# Questions at the Interface: A Nanobody Against a CBS Domain Protein

Target, CBS domain containing protein from Sulfolobaceae (the sequence may be one domain of it): MKLKEIIQSRDPLTINYNYKIKDALELMRKGNTNFPLVVNDKNEIVGIVTQRVITRALGGNANLDTKIADIMIKTVITVSGNEELLDVFILMAKNNVNHLVVTDPKGKAVGVVSLRDVLYAIQRECEVE

Starting nanobody, numbered straight through from its first residue: QVQLVESGGGLVQAGGSLRLSCAASGSSISGYTMGWYRQAPGKQRELVAVISSLGSTEYADSVEGRSTISSDNAKNTVYLQLSSLKPEDTAVYYCNARALIITYDNPNWDYWGQGTQVTVSS

Co-folded model of the target and the binder:
Amino acid sequence: MKLKEIIQSRDPLTINYNYKIKDALELMRKGNTNFPLVVNDKNEIVGIVTQRVITRALGGNANLDTKIADIMIKTVITVSGNEELLDVFILMAKNNVNHLVVTDPKGKAVGVVSLRDVLYAIQRECEVE
Amino acid sequence: QVQLVESGGGLVQAGGSLRLSCAASGSSISGYTMGWYRQAPGKQRELVAVISSLGSTEYADSVEGRSTISSDNAKNTVYLQLSSLKPEDTAVYYCNARALIITYDNPNWDYWGQGTQVTVSS
Repeated sequence: MKLKEIIQSRDPLTINYNYKIKDALELMRKGNTNFPLVVNDKNEIVGIVTQRVITRALGGNANLDTKIADIMIKTVITVSGNEELLDVFILMAKNNVNHLVVTDPKGKAVGVVSLRDVLYAIQRECEVE
Repeated sequence: QVQLVESGGGLVQAGGSLRLSCAASGSSISGYTMGWYRQAPGKQRELVAVISSLGSTEYADSVEGRSTISSDNAKNTVYLQLSSLKPEDTAVYYCNARALIITYDNPNWDYWGQGTQVTVSS
């Protein structure tokens, strides 16, 4: 099973790194997505924000006016949607990351996947066999 | 930061073969998805082949079955072997490196070489 087969068929939601937590929460709710890409003013990918990252930040010293750049995941690994799920799992484990940006062959971002999504899909594939 | 220099272009007869090389410096190619693109006069740049840092390959339909992309990490070089060349393959061929890892401090993840001309005579 290839990674692209578990990507929801919609354009990834992006947010500017100067957005506040409150703005990100509203966009994630309206866009029905948990993994918006964070971009800078040049529209370059600089991070990922997740509901879990936001929840942990709000449980600490952050508040709804805290900027996304201050809490986001700042190291992003990219991977082609044509990679096999087992190879993707190994890549995530080797680099100790819980999220990946998925790209098409031309390098355009087409989604974000979590380690949980990858593991769940591998488990379901094994159960069908 | 990676720098890319293509070589191996030139004039070739239809039906012939050519091997393009892309020598990388400044960073190891193992940290990149490496690719070959081409642009014919008056046309948009198009994908020819990519090889991921995981070793998977993908080819454009127009070269499927007559092209091979490969990498040599020890020489920090990526190759494109083209065979059964056609006049339609005439283009400038560009090497591309796309970083596996993007960081907040260095968000530029897409690097290009200067290109090498391939001309296929009929």

No laboratory affinity measurements support the binding calls below; structures and outcomes alike are computed.

## CDR3 along the target's strand and loop

When comparing with the best design so far, which is the starting nanobody, could you kindly tell me if the R98G mutant has improved binding to the target?

Prediction: No, binding is expected to decline by a wide margin, so the starting design stands. Arg98 opens CDR3 and lies against the target's Gly107. Glycine has no side chain to fill that place, and the model no longer settles on a trustworthy placement for the complex. The likely reason is the loss of the long, charged side chain.

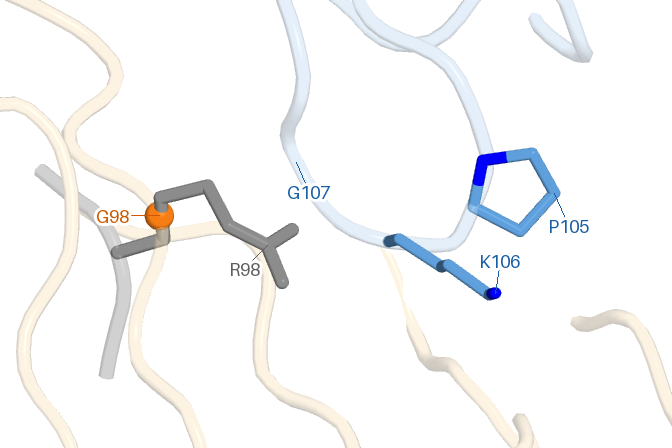
Close-up of R98G, with the old side chain in gray, the new one in orange and the target's Pro105, Lys106 and Gly107 in blue. Dashes in these pictures mark polar contacts in a single prediction; the text goes by what most predictions agree on, which may be fewer bonds.

Relative to the best design so far, would I102Q be expected to raise or lower binding to the target?

Prediction: Lower it, most likely, and severely; the mutation is dropped. Ile102, in the middle of CDR3, pairs backbone to backbone with the target's Val76 and rests its side chain on Thr78. With glutamine, no reliable binding arrangement emerges. A polar amide probably suits this spot less well than a greasy side chain, given that the target's Ile45 and Val76 are close by.

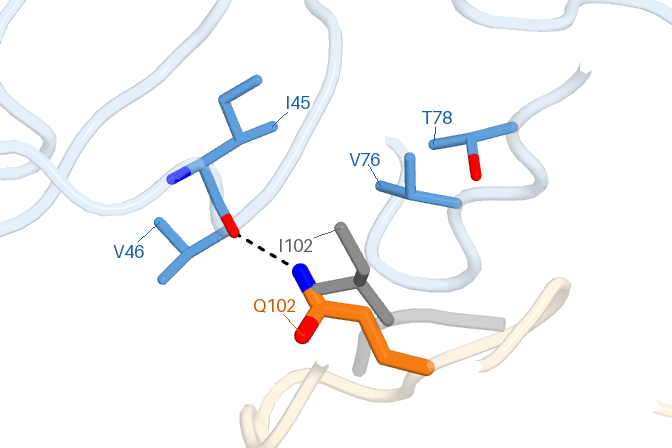
Close-up of I102Q, with the target's Ile45, Val46, Val76 and Thr78.

## CDR2 beside Glu83

If L54I were made, would you call the result a stronger or weaker binder?

Prediction: Weaker, by a plain margin, so leucine stays. Leu54 in CDR2 lies against the target's Glu83 and Leu91. Isoleucine keeps Leu91 but touches Asp87 instead of Glu83, and over in CDR3 one of Leu100's backbone hydrogen bonds to Thr78 disappears. Both side chains are equally greasy, so the difference in shape is the likelier cause.

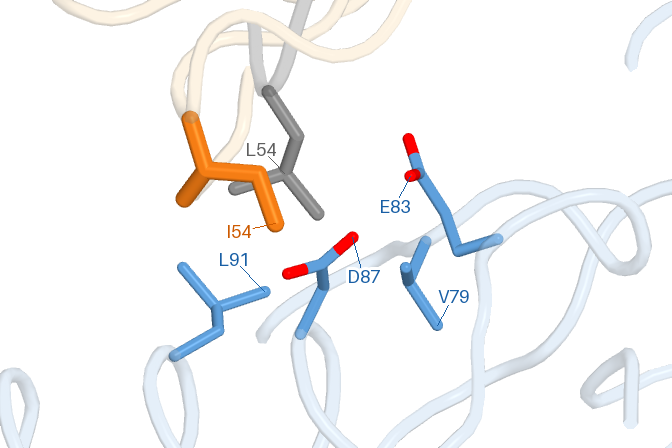
Close-up of L54I, with the target's Val79, Glu83, Asp87 and Leu91.

When comparing with the best design so far, could you tell me if the S56D mutant has improved binding?

Prediction: No, a steep decline is expected, and the mutation is not kept. Ser56, also in CDR2, hydrogen-bonds to the target's Glu83. Aspartate brings a negative charge towards that negative glutamate, and repulsion between the two is a reasonable explanation for why the modelled complex loses its definition.

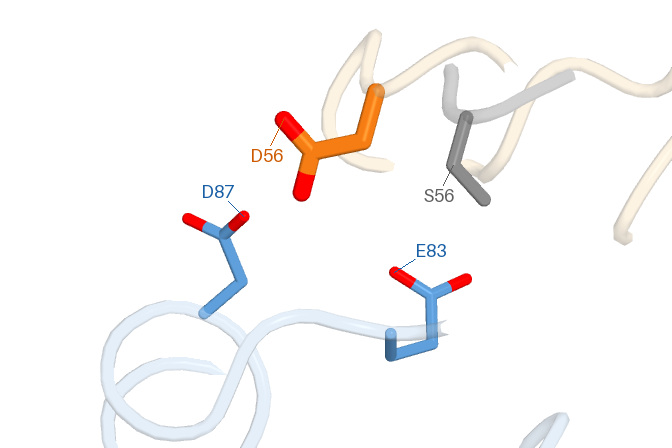
Close-up of S56D, with the target's Glu83 and Asp87.

## Tyr104, Ile102 and Ser52

Would Y104K be expected to raise or lower binding, relative to the best design so far?

Prediction: Lower it, most likely, and by a great deal; tyrosine remains. Tyr104 in CDR3 spreads over the target's Tyr17, Val46, Met72 and Lys74, and its backbone pairs with that of Lys74. The lysine mutant has no dependable pose. It gives up the aromatic ring and sets a positive charge near the target's own Lys74, which probably repels it.

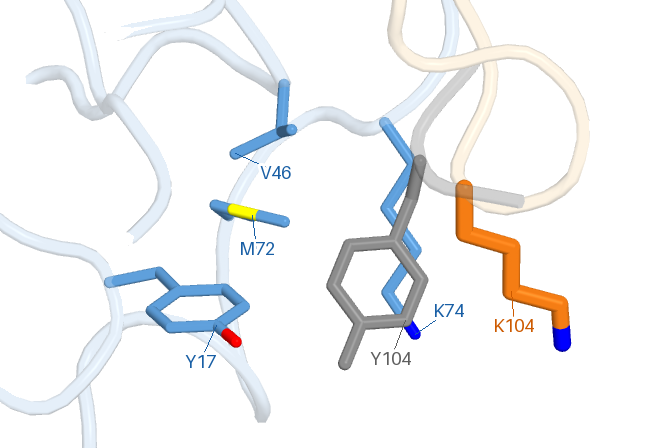
Close-up of Y104K, with the target's Tyr17, Val46, Met72 and Lys74.

If I102P were made, would the result be a stronger or weaker binder?

Prediction: Weaker, and far so; Ile102 is retained. This is the residue whose backbone pairs with the target's Val76 while its side chain covers Thr78. Proline is still nonpolar, but it has one fewer backbone group able to hydrogen-bond, which may undermine that pairing. The model offers no convincing pose from which to check.

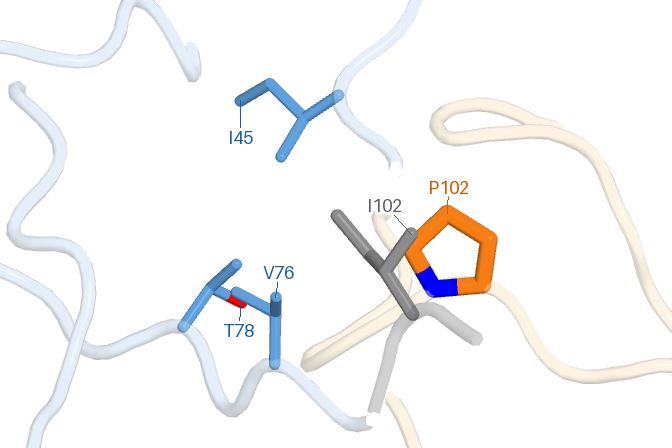
Close-up of I102P, laid onto the earlier design's pose, with the target's Ile45, Val76 and Thr78.

Does the S52K mutant improve on the best design so far in binding to the target?

Prediction: No, binding is expected to drop sharply, and serine is kept. Ser52 in CDR2 hydrogen-bonds to the target's Glu83. A positive lysine might seem a natural partner for that glutamate, yet the complex is not modelled with any confidence. Lysine's much greater length may be the problem, though no contacts are available to confirm it.

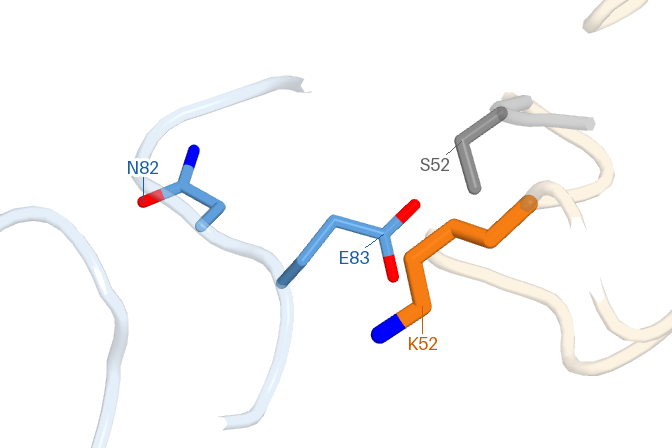
Close-up of S52K, with the target's Asn82 and Glu83.

## CDR2 and CDR3 together

Relative to the best design so far, would E58D/A99S/T103E be expected to raise or lower binding?

Prediction: Raise it, most likely, by a plain margin; this triple mutant becomes the best design so far. In CDR2, Asp58 keeps the hydrogen bond to the target's Asn82 and the contact with Pro105 that Glu58 had. In CDR3, Ser99 loses Ala99's backbone hydrogen bond to Thr78, while Glu103 bonds to and lies against Thr75, which Thr103 only grazed. Elsewhere, framework Leu47 now meets Pro105 and Lys106, Arg98 hydrogen-bonds to the backbone of Pro105, and Leu54 leaves Leu91. Glutamate's extra length probably explains the new reach to Thr75, but the mutations came together, so none can be credited with the gain.

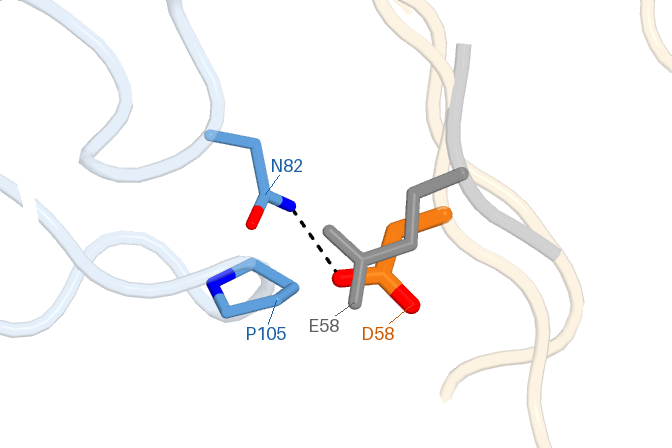
Close-up of E58D, with the target's Asn82 and Pro105.

If Y104V were made, would you call the result a stronger or weaker binder?

Prediction: Weaker, by a plain margin, so the triple mutant stands. Val104 still covers the target's Val46, Met72 and Lys74, but it loses Tyr17 and the backbone pairing with Lys74. Ile102 gains contact with Val76, while Arg98 loses its bond to Pro105's backbone and Glu103 its contacts with Thr75. Valine is nonpolar but smaller than tyrosine and has no aromatic ring, which likely leaves the surface less well covered.

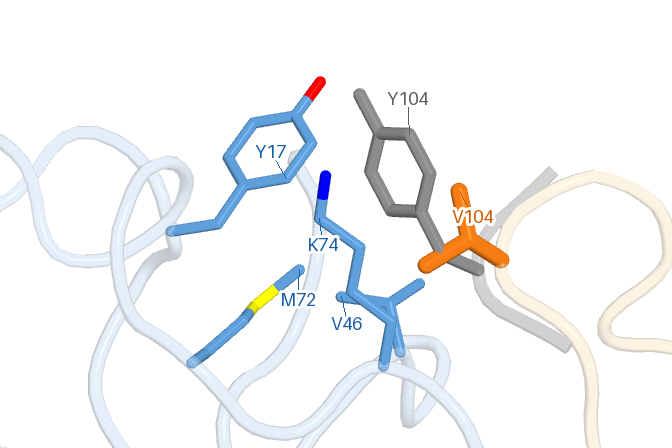
Close-up of Y104V, with the target's Tyr17, Val46, Met72 and Lys74.

When comparing with the best design so far, could you tell me if the L54S mutant has improved binding?

Prediction: No, a large decline is expected, and leucine stays. Leu54 rests on the target's Glu83. Ser54 hydrogen-bonds to that same glutamate, but Ser56 loses its own bond there, so one polar contact replaces another while the greasy one is gone. The loss of nonpolar bulk is the probable cause.

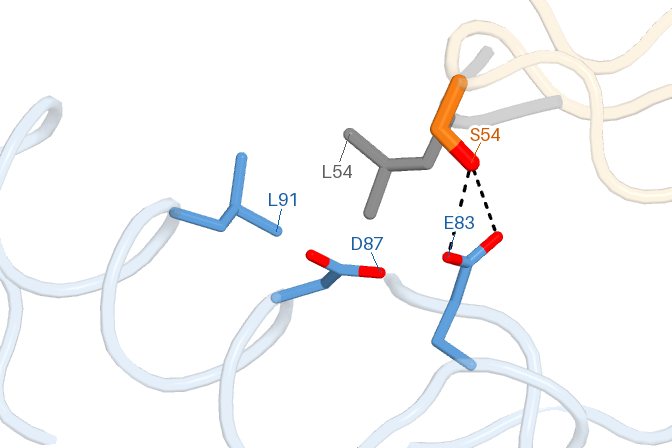
Close-up of L54S, with the target's Glu83, Asp87 and Leu91.

## CDR3 from end to end

Would W109P be expected to raise or lower binding, relative to the best design so far?

Prediction: Raise it, most likely, by a plain margin; W109P is carried forward. Trp109, late in CDR3, lies against the target's Thr78, Thr103 and Gly107, whereas Pro109 has no lasting contact with the target. The contacts therefore don't explain the gain. They suggest only that the tryptophan's bulk is not needed here.

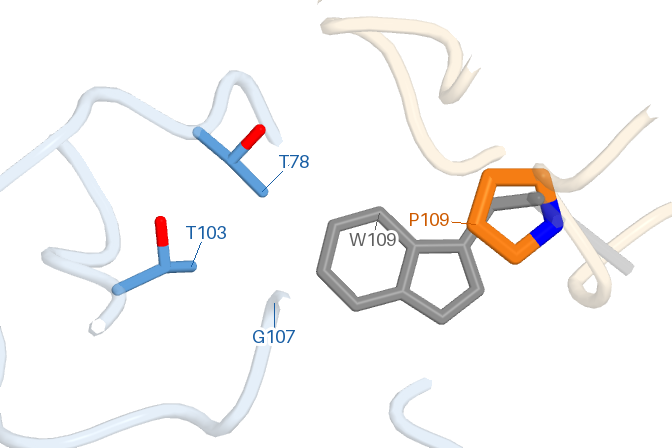
Close-up of W109P, with the target's Thr78, Thr103 and Gly107.

If I101V were made, would the result be a stronger or weaker binder?

Prediction: Neither; it is expected to be comparable to before, and the best design is unchanged. Ile101 in CDR3 only brushes the target's Thr75, Val76 and Ile77, and Val101 brushes the first two. Swapping one nonpolar side chain for a slightly smaller one probably matters little where contact is this light.

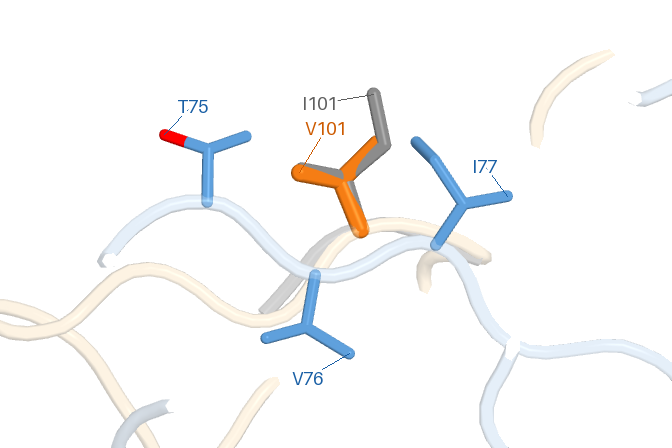
Close-up of I101V, with the target's Thr75, Val76 and Ile77.

Does the L54N/R98T/I101N mutant improve on the best design so far in binding to the target?

Prediction: No, binding is expected to fall a long way, and none of the three mutations is kept. Beforehand, Leu54 in CDR2 touches the target's Glu83 and Asp87, Arg98 hydrogen-bonds to the backbone of Lys106 and lies on Gly107, and Ile101 makes only light contacts. Afterwards the model finds no pose worth trusting. Two nonpolar side chains and one positive charge are lost at once, and the result cannot be pinned on any one of them.

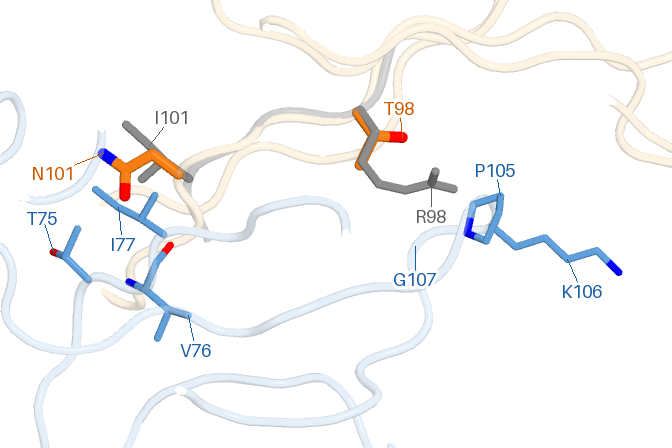
Close-up of R98T/I101N, laid onto the earlier design's pose, with the target's Thr75, Val76, Ile77, Pro105, Lys106 and Gly107.

Relative to the best design so far, would R98Y be expected to raise or lower binding?

Prediction: Lower it, most likely, and strongly; arginine stays. Tyr98 is far from idle: it touches the target's Thr78 and Gly107 and hydrogen-bonds to Gly107's backbone, in place of Arg98's bond to the backbone of Lys106. The contacts alone don't account for so large a drop. The missing positive charge is one possible reason.

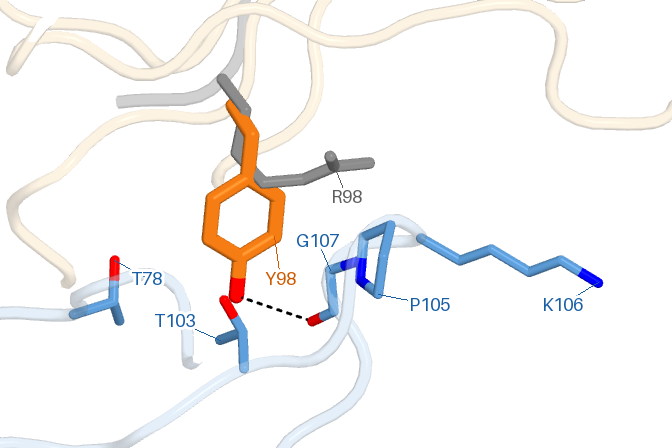
Close-up of R98Y, with the target's Thr78, Thr103, Pro105, Lys106 and Gly107.

If L100E were made, would you call the result a stronger or weaker binder?

Prediction: Stronger, by a plain margin, and L100E joins the best design so far. Leu100 in CDR3 holds the target's Thr78 through backbone hydrogen bonds, and Glu100 keeps them all. Neither side chain has a notable contact of its own, so the contacts leave the gain unexplained. They do show that a charged, polar side chain is compatible with this backbone pairing.

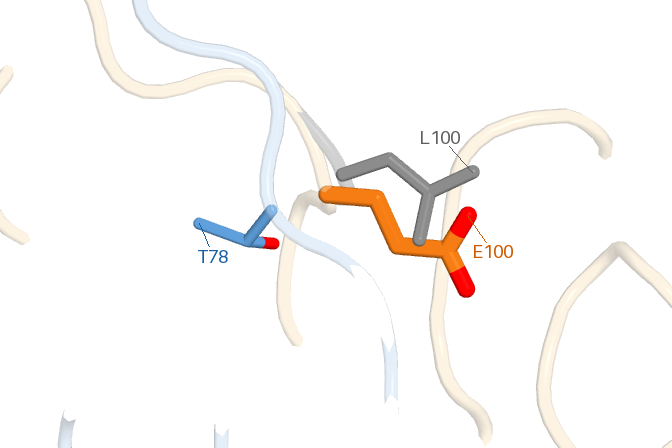
Close-up of L100E, with the target's Thr78.

When comparing with the best design so far, could you tell me if the E103S mutant has improved binding?

Prediction: No, binding is expected to be on a par, and Glu103 is retained. Glu103 hydrogen-bonds to and lies against the target's Thr75, while the shorter Ser103 merely skims Val46, Lys74 and Thr75. Ile102 gains contact with Val76, which may offset the loss.

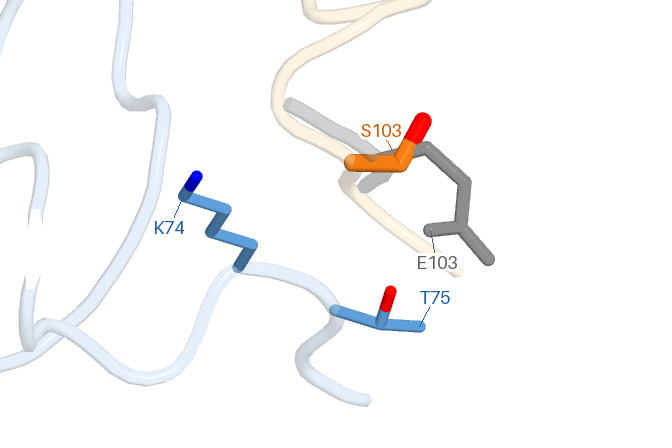
Close-up of E103S, with the target's Lys74 and Thr75.

Would T57Y be expected to raise or lower binding, relative to the best design so far?

Prediction: Neither; it would likely leave binding unchanged, and threonine stays. Thr57 in CDR2 scarcely meets the target's Asn82, and Tyr57 does no better. The added aromatic bulk probably finds nothing to rest on.

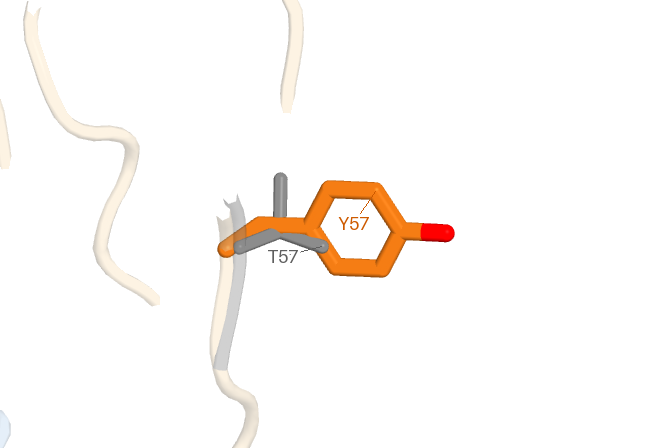
Close-up of T57Y, where no target residue is close enough to be drawn.

## The finished complex

The overall best design carries E58D, A99S, L100E, T103E and W109P, and is predicted to bind far better than the starting nanobody: QVQLVESGGGLVQAGGSLRLSCAASGSSISGYTMGWYRQAPGKQRELVAVISSLGSTDYADSVEGRSTISSDNAKNTVYLQLSSLKPEDTAVYYCNARSEIIEYDNPNPDYWGQGTQVTVSS

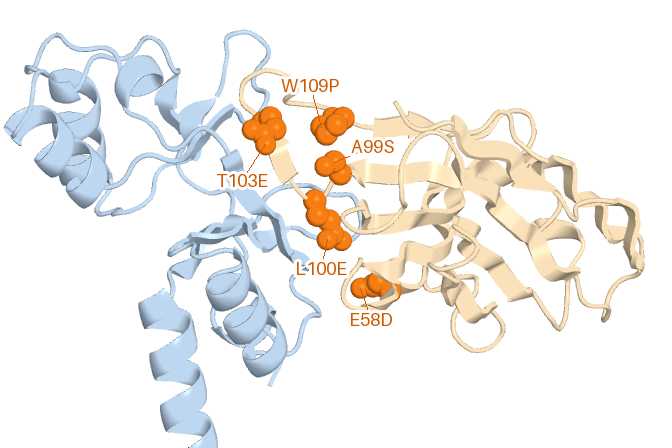
The whole final complex, with the target in pale blue, the binder in pale orange and the side chains that differ from the start as orange spheres.

## What this target favors in a binder

The predictions favor a CDR3 that pairs along the target's strand from Lys74 to Thr78. Position 104 wants a broad aromatic side chain over Tyr17, Val46, Met72 and Lys74; valine falls short and lysine does much worse. Position 102 wants a nonpolar side chain that leaves the backbone free to pair with Val76, so glutamine and proline are both best avoided. Position 98 favors arginine beside Lys106 and Gly107: glycine and tyrosine each fare far worse, and threonine appears only in a failed combination.

In CDR2, the target's Glu83 favors small, uncharged polar side chains at 52 and 56. Lysine at 52 and aspartate at 56 are both predicted to be very costly. Between them, position 54 favors leucine over isoleucine, and serine is much poorer.

Some positions are more forgiving. Glutamate at 100 and proline at 109 are each favored over the original leucine and tryptophan, though the contacts don't say why. Glutamate and serine are about equal at 103, as are isoleucine and valine at 101, and tyrosine at 57 adds nothing. Aspartate at 58 and serine at 99 arrived in a successful group, so their separate value remains unknown.